The target is the head completion nuclease.

Target sequence: MATRLVKKTKVSTADDDKKRFRPNHPEKYMGDADNIIIRSSWELRVFQFCDNNPNVLRWGSEEIAIPYMKPFPGGYKPARYFPDLYVEYVDREGSLIKELIEVKPEKFTRASRARNSATKAFENMQYIVNMAKFTAANNWCQQNNVKFSVLSEKSIFRK

Starting minibinder: MKVKVEVKREGSFILVSLRASGGTSSETALLAEDQAREALRRLREAGSEDSPVYRELEDFLRRNQ

The two are predicted to dock like this:
């Protein structure tokens, strides 16, 4: 089940899910093609690319659940993490590629370059939080013959 | 803003928490010991040894070896 299907602040579906993507090729979508949610401008561009590109055979937004241990100040518990995009496509050599993609601001994919001490601490903390999640996703991908990539909004459009 | 970092053992894992002043913003990470040492290595390579995250985590691992 997609947790938080259409809600972010306990408001109704209509209040939070005003922007749905309607694919021209719903048969390519992994999951319920009537419930594809656009949460940011880069998602619209990526969804249009996946939908219209004949080399993209199958794709999904937040459709792959990765098990991990979710931390909180008092401990940890089992949870699921849903990376941003899954895509199956044919590369230039004609090979089928399965790829799971997480999109993060570039500053959270590496150790902080900030000069401000509090900002540096926060960004370094985000980095190690992401390391733990990405380790779980990478392990799942290796077991399932899937490529795992962490990209920024800028890098995803260079594909 | 000021930040507070706490590191403690939680079962076989190391729990790292950061809380911003005002108490409304927090982050928590759960790391195996090898992940914690890798994080220190990468933070050191990035010149973040003065960061509270690096200091508290390094101090914890040193004390608990």

Every structure here is computed and every verdict on binding is a prediction drawn from a modeled interface, not a measurement.

## Round 1

Q: Is it correct that the binder variant L18->M + E27->D is predicted to outperform the starting design?

A: No, it is predicted to underperform badly, so the starting design remains the incumbent. Binder L18 nestles against target A121, F122 and M125, and binder E27 also meets M125. The variant cannot be placed reliably on the target. Reshaping both side chains may loosen their fit to this nonpolar patch.

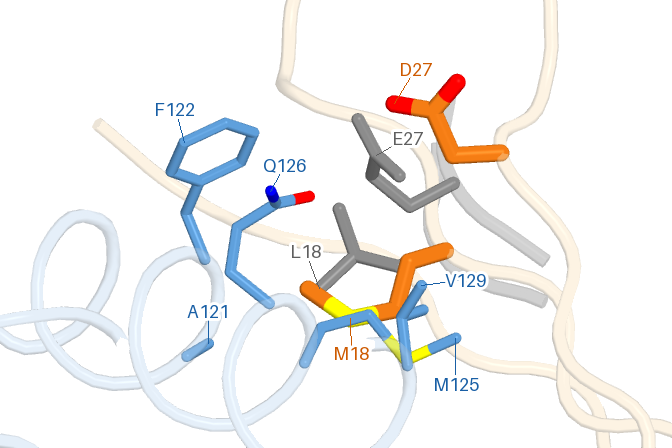
E27->D + L18->M overlaid on the incumbent's pose, with old side chains gray, new ones orange, and target A121, F122, M125, Q126 and V129 blue. Each close-up shows one of several predicted models, with close polar atoms joined by dashes; a bond that most other predictions lack is treated as absent in the text.

## Round 2

Q: Which direction does predicted binding move with L15->Y + L18->F + E27->D + L31->A?

A: Sharply downward. In the incumbent, L15 lies against target P73 and G75, L18 and E27 share target M125, and L31 grazes target I128 and A132. With no dependable model of the new complex, the added rings and shortened side chains cannot be judged separately.

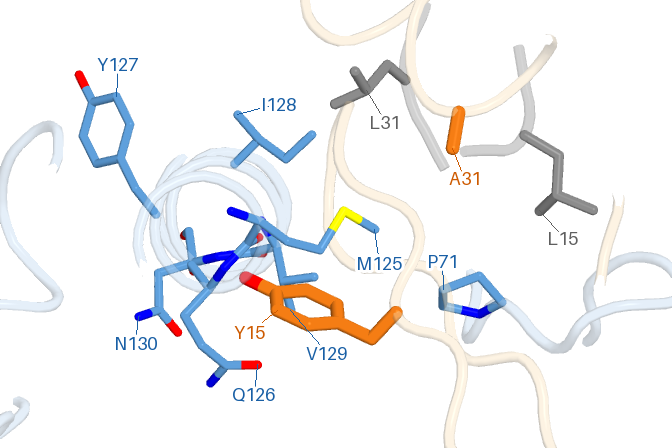
L15->Y + L31->A overlaid on the incumbent's pose, near target P71 and M125 through N130.

## Round 3

Q: What happens to predicted affinity when L18->K + L31->R + R42->M + S51->N is introduced?

A: It falls steeply, and no trustworthy binding mode emerges. Binder L18 and L31 face nonpolar target residues, where burying a charge would probably be costly. The mutations also alter binder R42, which leans on target Y127, and binder S51, beside target K120.

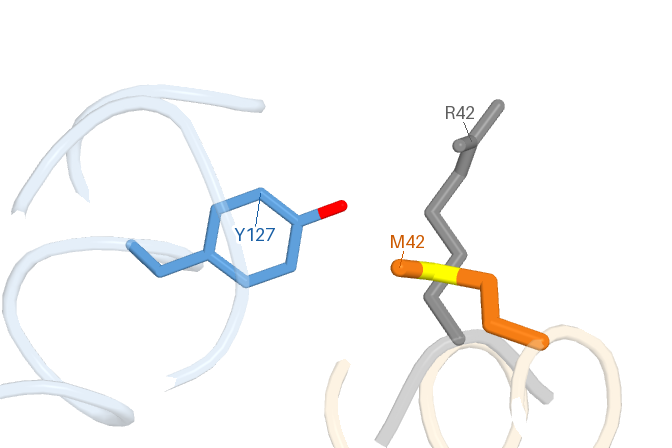
R42->M overlaid on the incumbent's pose, beside target Y127.

## Round 4

Q: Is E27->L + A29->L expected to improve recognition of the target?

A: No, predicted recognition worsens greatly, leaving the binder's placement uncertain. Binder E27 rests on target M125, while the small binder A29 fits against target I128 and V129. Leucine suits such neighbors chemically, so crowding at position 29 is a plausible cause, though the pair does not isolate it.

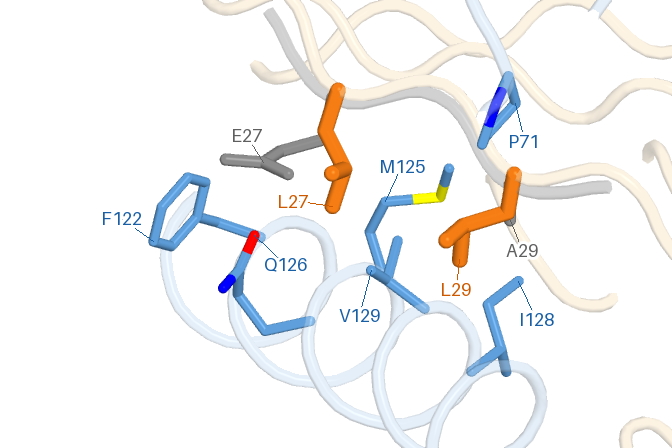
A29->L + E27->L overlaid on the incumbent's pose, near target P71, F122, M125, Q126, I128 and V129.

## Round 5

Q: Is F13->I a predicted upgrade over the incumbent?

A: No, it is a downgrade in predicted binding. Binder F13 lies against target Y76, whereas isoleucine meets target P71, F72, P73 and G75. Binder E10 loses target G75 and Y76, and binder L15 loses G75 too. New contacts from binder L43 to target Y127 and binder V53 to target N124 do not compensate, suggesting that an aromatic partner for Y76 matters.

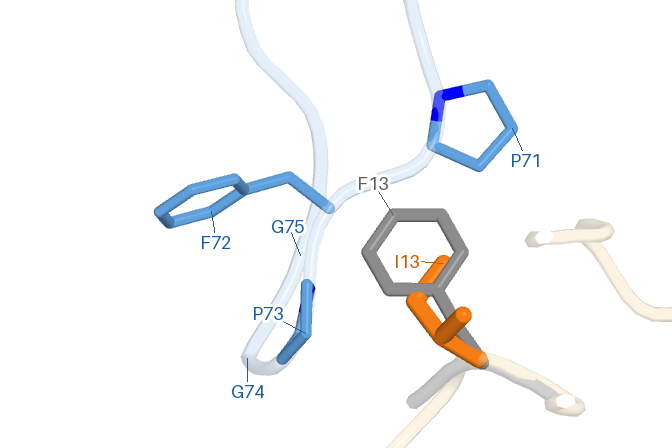
F13->I near target P71 through G75, with the old binder overlaid on the new pose.

## Round 6

Q: Is it correct to expect E10->L + V16->Y to outperform the incumbent?

A: No, it is predicted to bind far more weakly. Binder E10 lies along target G75 and Y76, and binder V16 tucks against target M125 and I128. Tyrosine may be too large for the valine's space, but there is no reliable structure to confirm this.

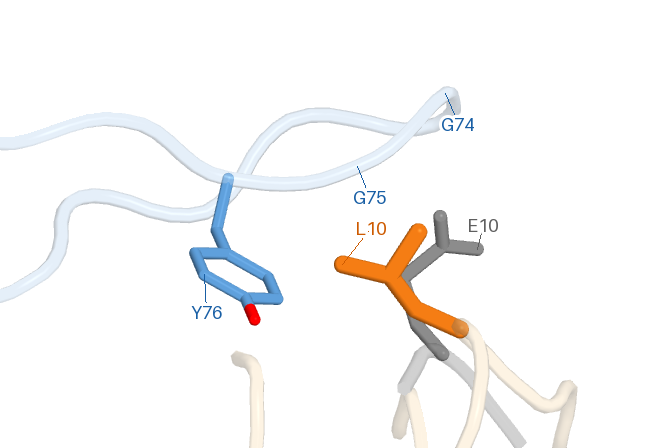
E10->L overlaid on the incumbent's pose, beside target G74, G75 and Y76.

## Round 7

Q: Which way does modeled binding move with E10->D + S25->Q + R42->N + A46->V?

A: Far downward, with no convincing bound arrangement. Shortening binder E10 and R42 could pull them away from target Y76 and Y127, respectively. Binder S25 and A46, which only skim target F122 and A111, both grow and might crowd the interface.

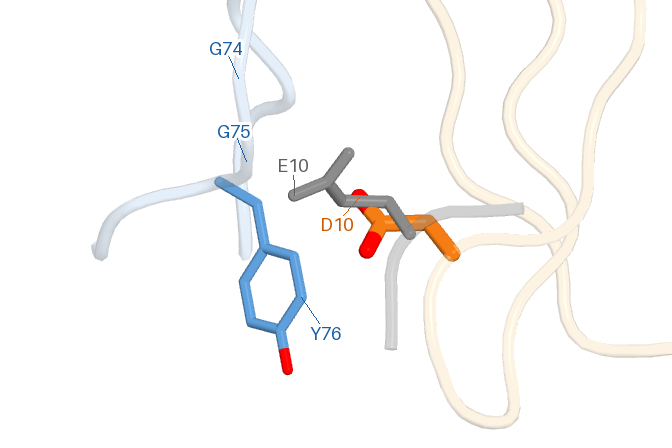
E10->D beside target G74, G75 and Y76.

## Round 8

Q: What happens to computed affinity with E10->L + E27->Q + R42->Q + S51->K?

A: It drops heavily. The incumbent's E10 meets target G75 and Y76, while its E27, R42 and S51 meet target M125, Y127 and K120, respectively. A new lysine near K120 could be repelled, although the variant's contacts are too uncertain to tell.

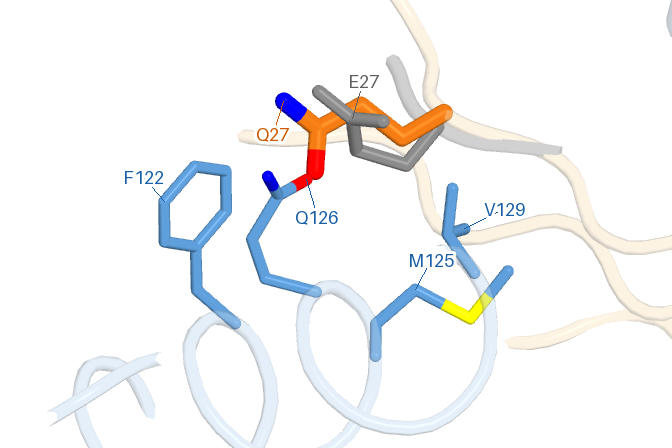
E27->Q overlaid on the incumbent's pose, near target F122, M125, Q126 and V129.

## Round 9

Q: Does E27->K + L31->Q + A39->L + V53->E confer better predicted recognition?

A: No, it becomes much worse, and the model settles on no clear complex. Binder E27 and V53 contact target M125 and A121, respectively, while binder L31 and A39 brush target I128. Polar groups at positions 31 and 53 may suit this greasy surface poorly, and leucine at 39 may lack room.

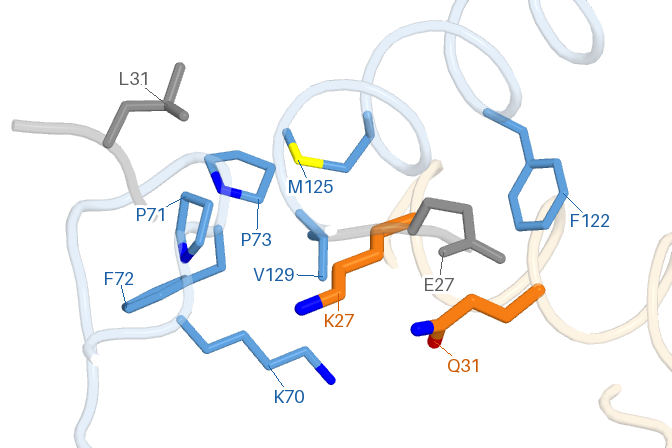
E27->K + L31->Q with target K70 through P73, F122, M125 and V129.

## Round 10

Q: Is V16->I + Q35->V an upgrade for modeled binding?

A: No, it is a large downgrade, without a credible docking position. Binder V16 sits against target M125 and I128, and binder Q35 lightly touches target M131, A132 and T135. Both replacements are nonpolar, like most of these neighbors, so the contacts do not explain the loss.

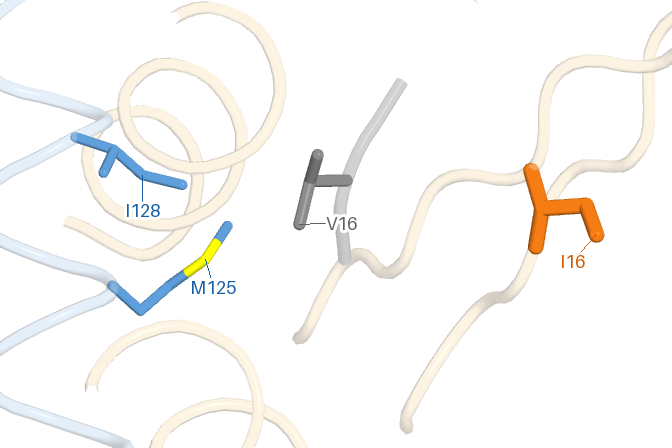
V16->I overlaid on the incumbent's pose, beside target M125 and I128.

## Round 11

Q: Is it correct that E27->K + L30->H beats the incumbent in predicted binding?

A: No, it trails far behind and cannot be positioned with confidence. Binder L30 lies against the rings of target P71 and Y76, and binder E27 against target M125. The more polar histidine may replace leucine poorly, while lysine keeps a charge beside the target's methionine.

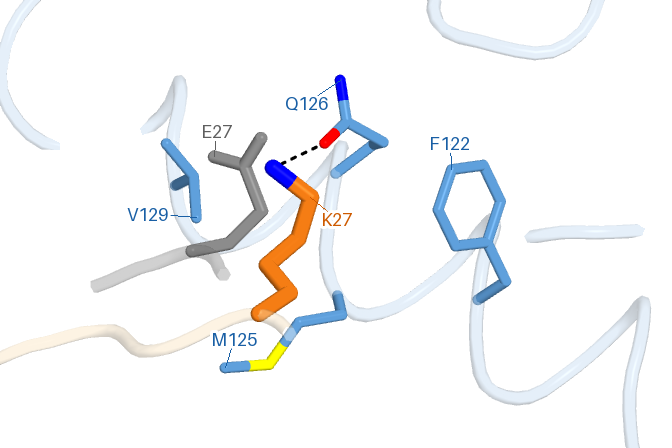
E27->K near target F122, M125, Q126 and V129.

## Round 12

Q: In which direction does predicted binding move with E27->M?

A: Upward, and this variant becomes the incumbent. Binder E27 contacts only target M125, but methionine spreads across target F122, M125 and Q126. A flexible, uncharged side chain probably covers this largely hydrophobic stretch of helix better than glutamate. The gain comes even though binder L15 loses its packing against target G75.

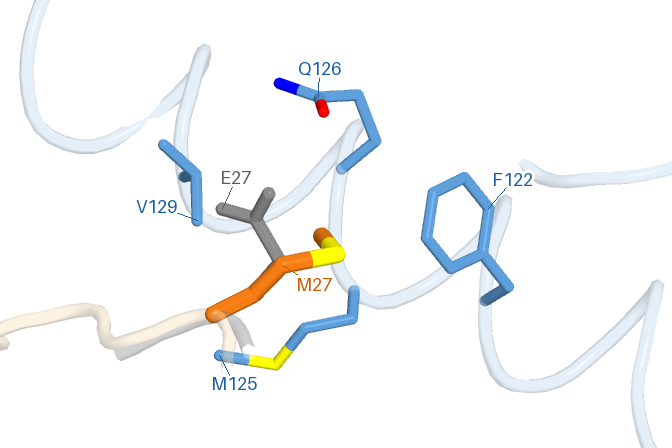
E27->M near target F122, M125, Q126 and V129.

## Round 13

Q: What happens to expected affinity when T28->E + S48->V is introduced?

A: It falls. Binder position 28 keeps its contact with target P71, but valine cannot make the side-chain hydrogen bond of binder S48 to target N124, and meets target R113 instead. Binder M1 gains target F122 and binder L15 gains target P71, to no net benefit. The lost hydrogen bond is the likeliest cause.

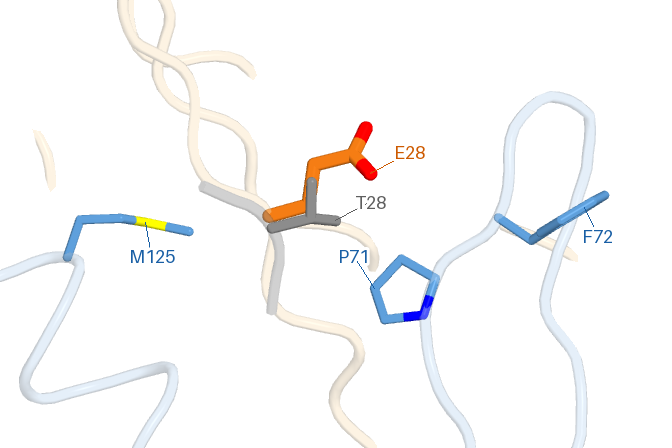
T28->E near target P71, F72 and M125.

## Round 14

Q: Is M1->H + G11->E + L15->T + L30->F predicted to improve recognition?

A: No, predicted recognition deteriorates severely, with no dependable complex. Binder M1 contacts target A118, binder L15 skims target P71, F72 and G75, and binder G11 has no consistent partner. Phenylalanine may overfill the space binder L30 occupies against target P71 and Y76, or replacing glycine may strain the binder's loop.

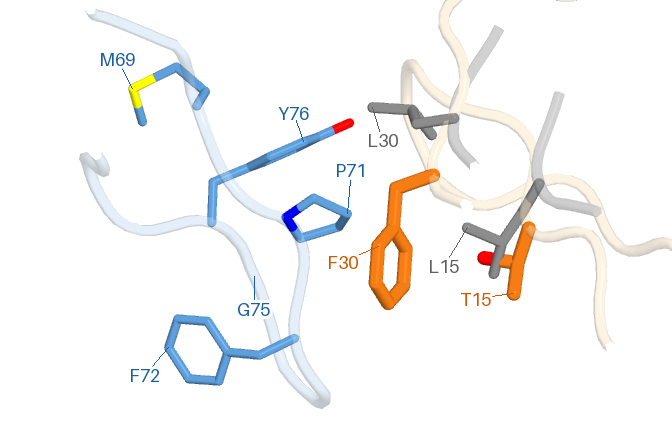
L30->F + L15->T near target M69, P71, F72, G75 and Y76.

## Round 15

Q: Is S12->P + L15->Y + T28->E + Q35->V an upgrade for predicted binding?

A: Yes, it is an upgrade, and all four mutations carry forward. Binder P12 reaches target Y76, where serine had no lasting contact. Binder Y15 turns a glancing touch on target P71 into packing, and binder E28 stays against P71. Binder V35 trades a hydrogen bond to target T135 for packing against target M131 and T135.

Elsewhere, binder F13 gains target M69 and binder L30 gains target K70, while binder A29 and A39 lose target I128. Fuller coverage of the target's strands may explain the gain, but no single mutation can claim it. Three of the four appeared in losing variants, so a failed combination does not condemn each member.

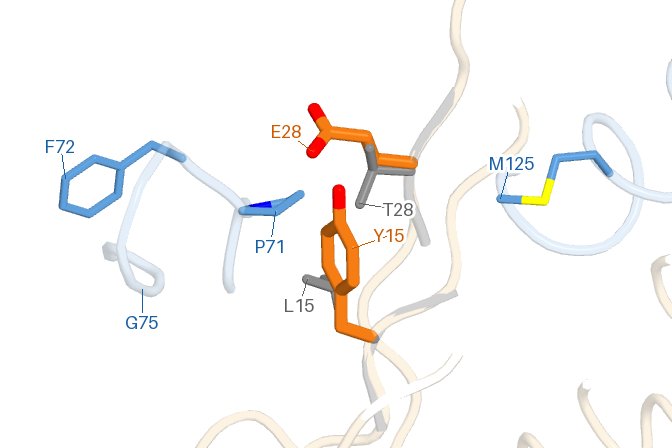
T28->E + L15->Y near target P71, F72, G75 and M125.

## Round 16

Q: Is it correct that E10->L + L30->M + V35->A + A39->R outperforms the incumbent in modeled binding?

A: No, it underperforms by a wide margin, and its placement is unresolved. Binder E10 meets target G75 and Y76, and binder L30 spans target M69, K70, P71 and Y76. Binder V35 and A39 both rest on target M131, where shrinking one and making the other large and charged could spoil the fit.

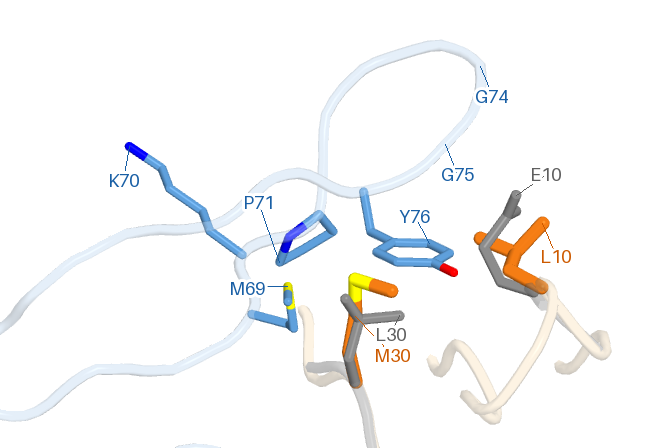
L30->M + E10->L overlaid on the incumbent's pose, near target M69 through P71 and G74 through Y76.

## Round 17

Q: Which way does computed binding move with M1->Q?

A: Steeply downward, with no reliable bound structure. In the incumbent, M1 only grazes target A118. Glutamine is more polar than methionine, but so light a contact does not account for so large a drop.

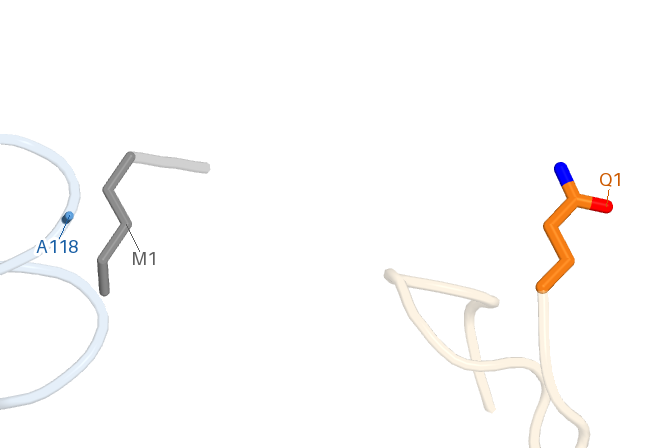
M1->Q overlaid on the incumbent's pose, beside target A118.

## Round 18

Q: What happens to predicted affinity with I14->V + A46->G?

A: It rises, and both mutations join the incumbent. Binder position 14 has no regular target partner before or after, and position 46 still just brushes target A111 and S112. Nearby, however, binder L43 gains target A111, and the backbone of binder G47 forms a hydrogen bond to target K120. Binder E10 loses target Y76, and binder V35 loses target M131. Glycine may let the end of the binder's helix settle closer, though I14->V could also contribute.

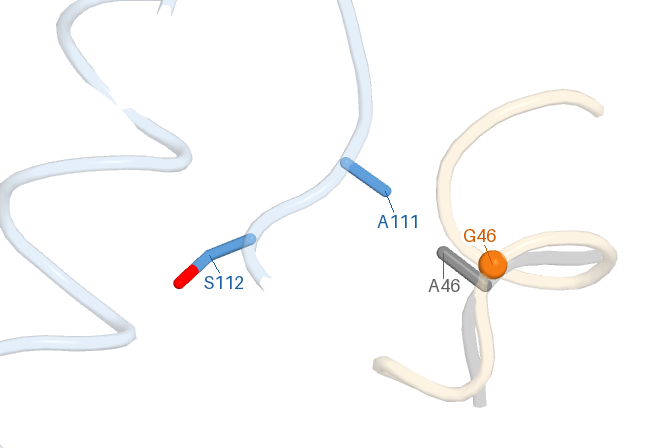
A46->G beside target A111 and S112.

## Round 19

Q: Does F13->Y confer improved recognition in the model?

A: No, predicted recognition is essentially unaffected, and the incumbent keeps F13. Either ring lies against target M69 and Y76, so the added hydroxyl appears to offer little. Together with the loss from F13->I, this suggests that the aromatic ring is what counts.

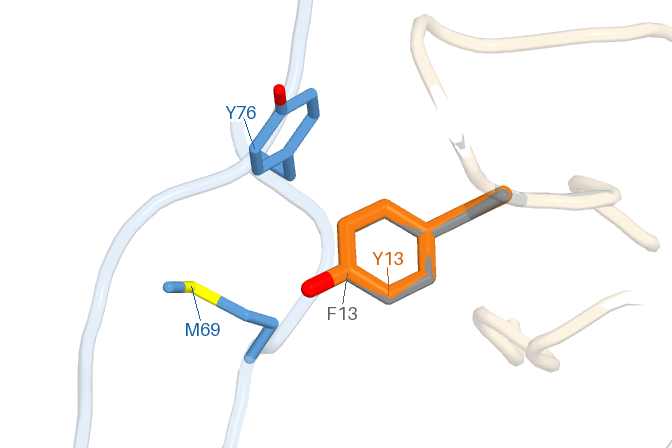
F13->Y beside target M69 and Y76.

## The overall best design

The best design comes from round 18 and is predicted to bind far better than the start. It carries S12->P + I14->V + L15->Y + E27->M + T28->E + Q35->V + A46->G, and its interface is modeled with confidence.

Final sequence: MKVKVEVKREGPFVYVSLRASGGTSSMEALLAEDVAREALRRLREGGSEDSPVYRELEDFLRRNQ

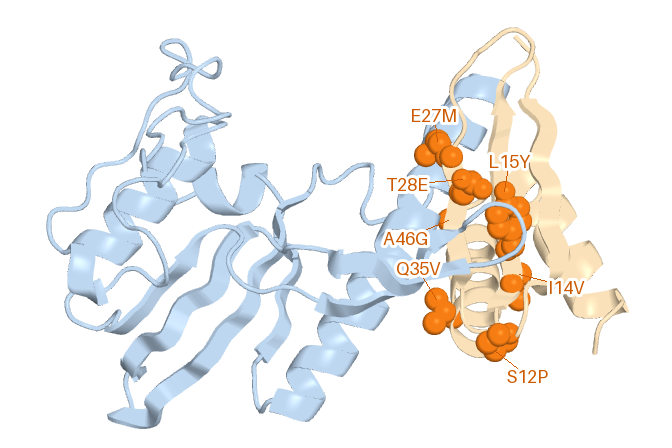
The final complex, with the target pale blue, the binder pale orange and side chains that differ from the start as orange spheres.

## What this target wants

The predictions favor mostly nonpolar coverage of the target's helical surface from A118 to T135. Binder V16, L18 and M27 gather around target M125, and methionine at 27 is the only improvement traced to a single mutation. Binder M1, V3, A29, L31, V35, A39, P52 and V53 extend this coverage. Hydrogen bonds complement it, from binder R42 to target Y127, binder S48 to target N124, and the binder's G47 backbone to target K120. The last appears when binder V14 and G46 arrive together.

On the target's strands, around M69, P71 and Y76, the predictions favor an aromatic ring at binder position 13, with leucine retained at 30. Binder P12, Y15 and E28 also cover this patch, but are supported only as a group with V35.

The clearest things to avoid are isoleucine at binder position 13 and glutamine at position 1. More tentatively, because the evidence comes from combined mutations, the predictions disfavor enlarging binder V16, A29 or A39, replacing L18 or L30, putting charges at 31 or 53, and giving up R42 or S48.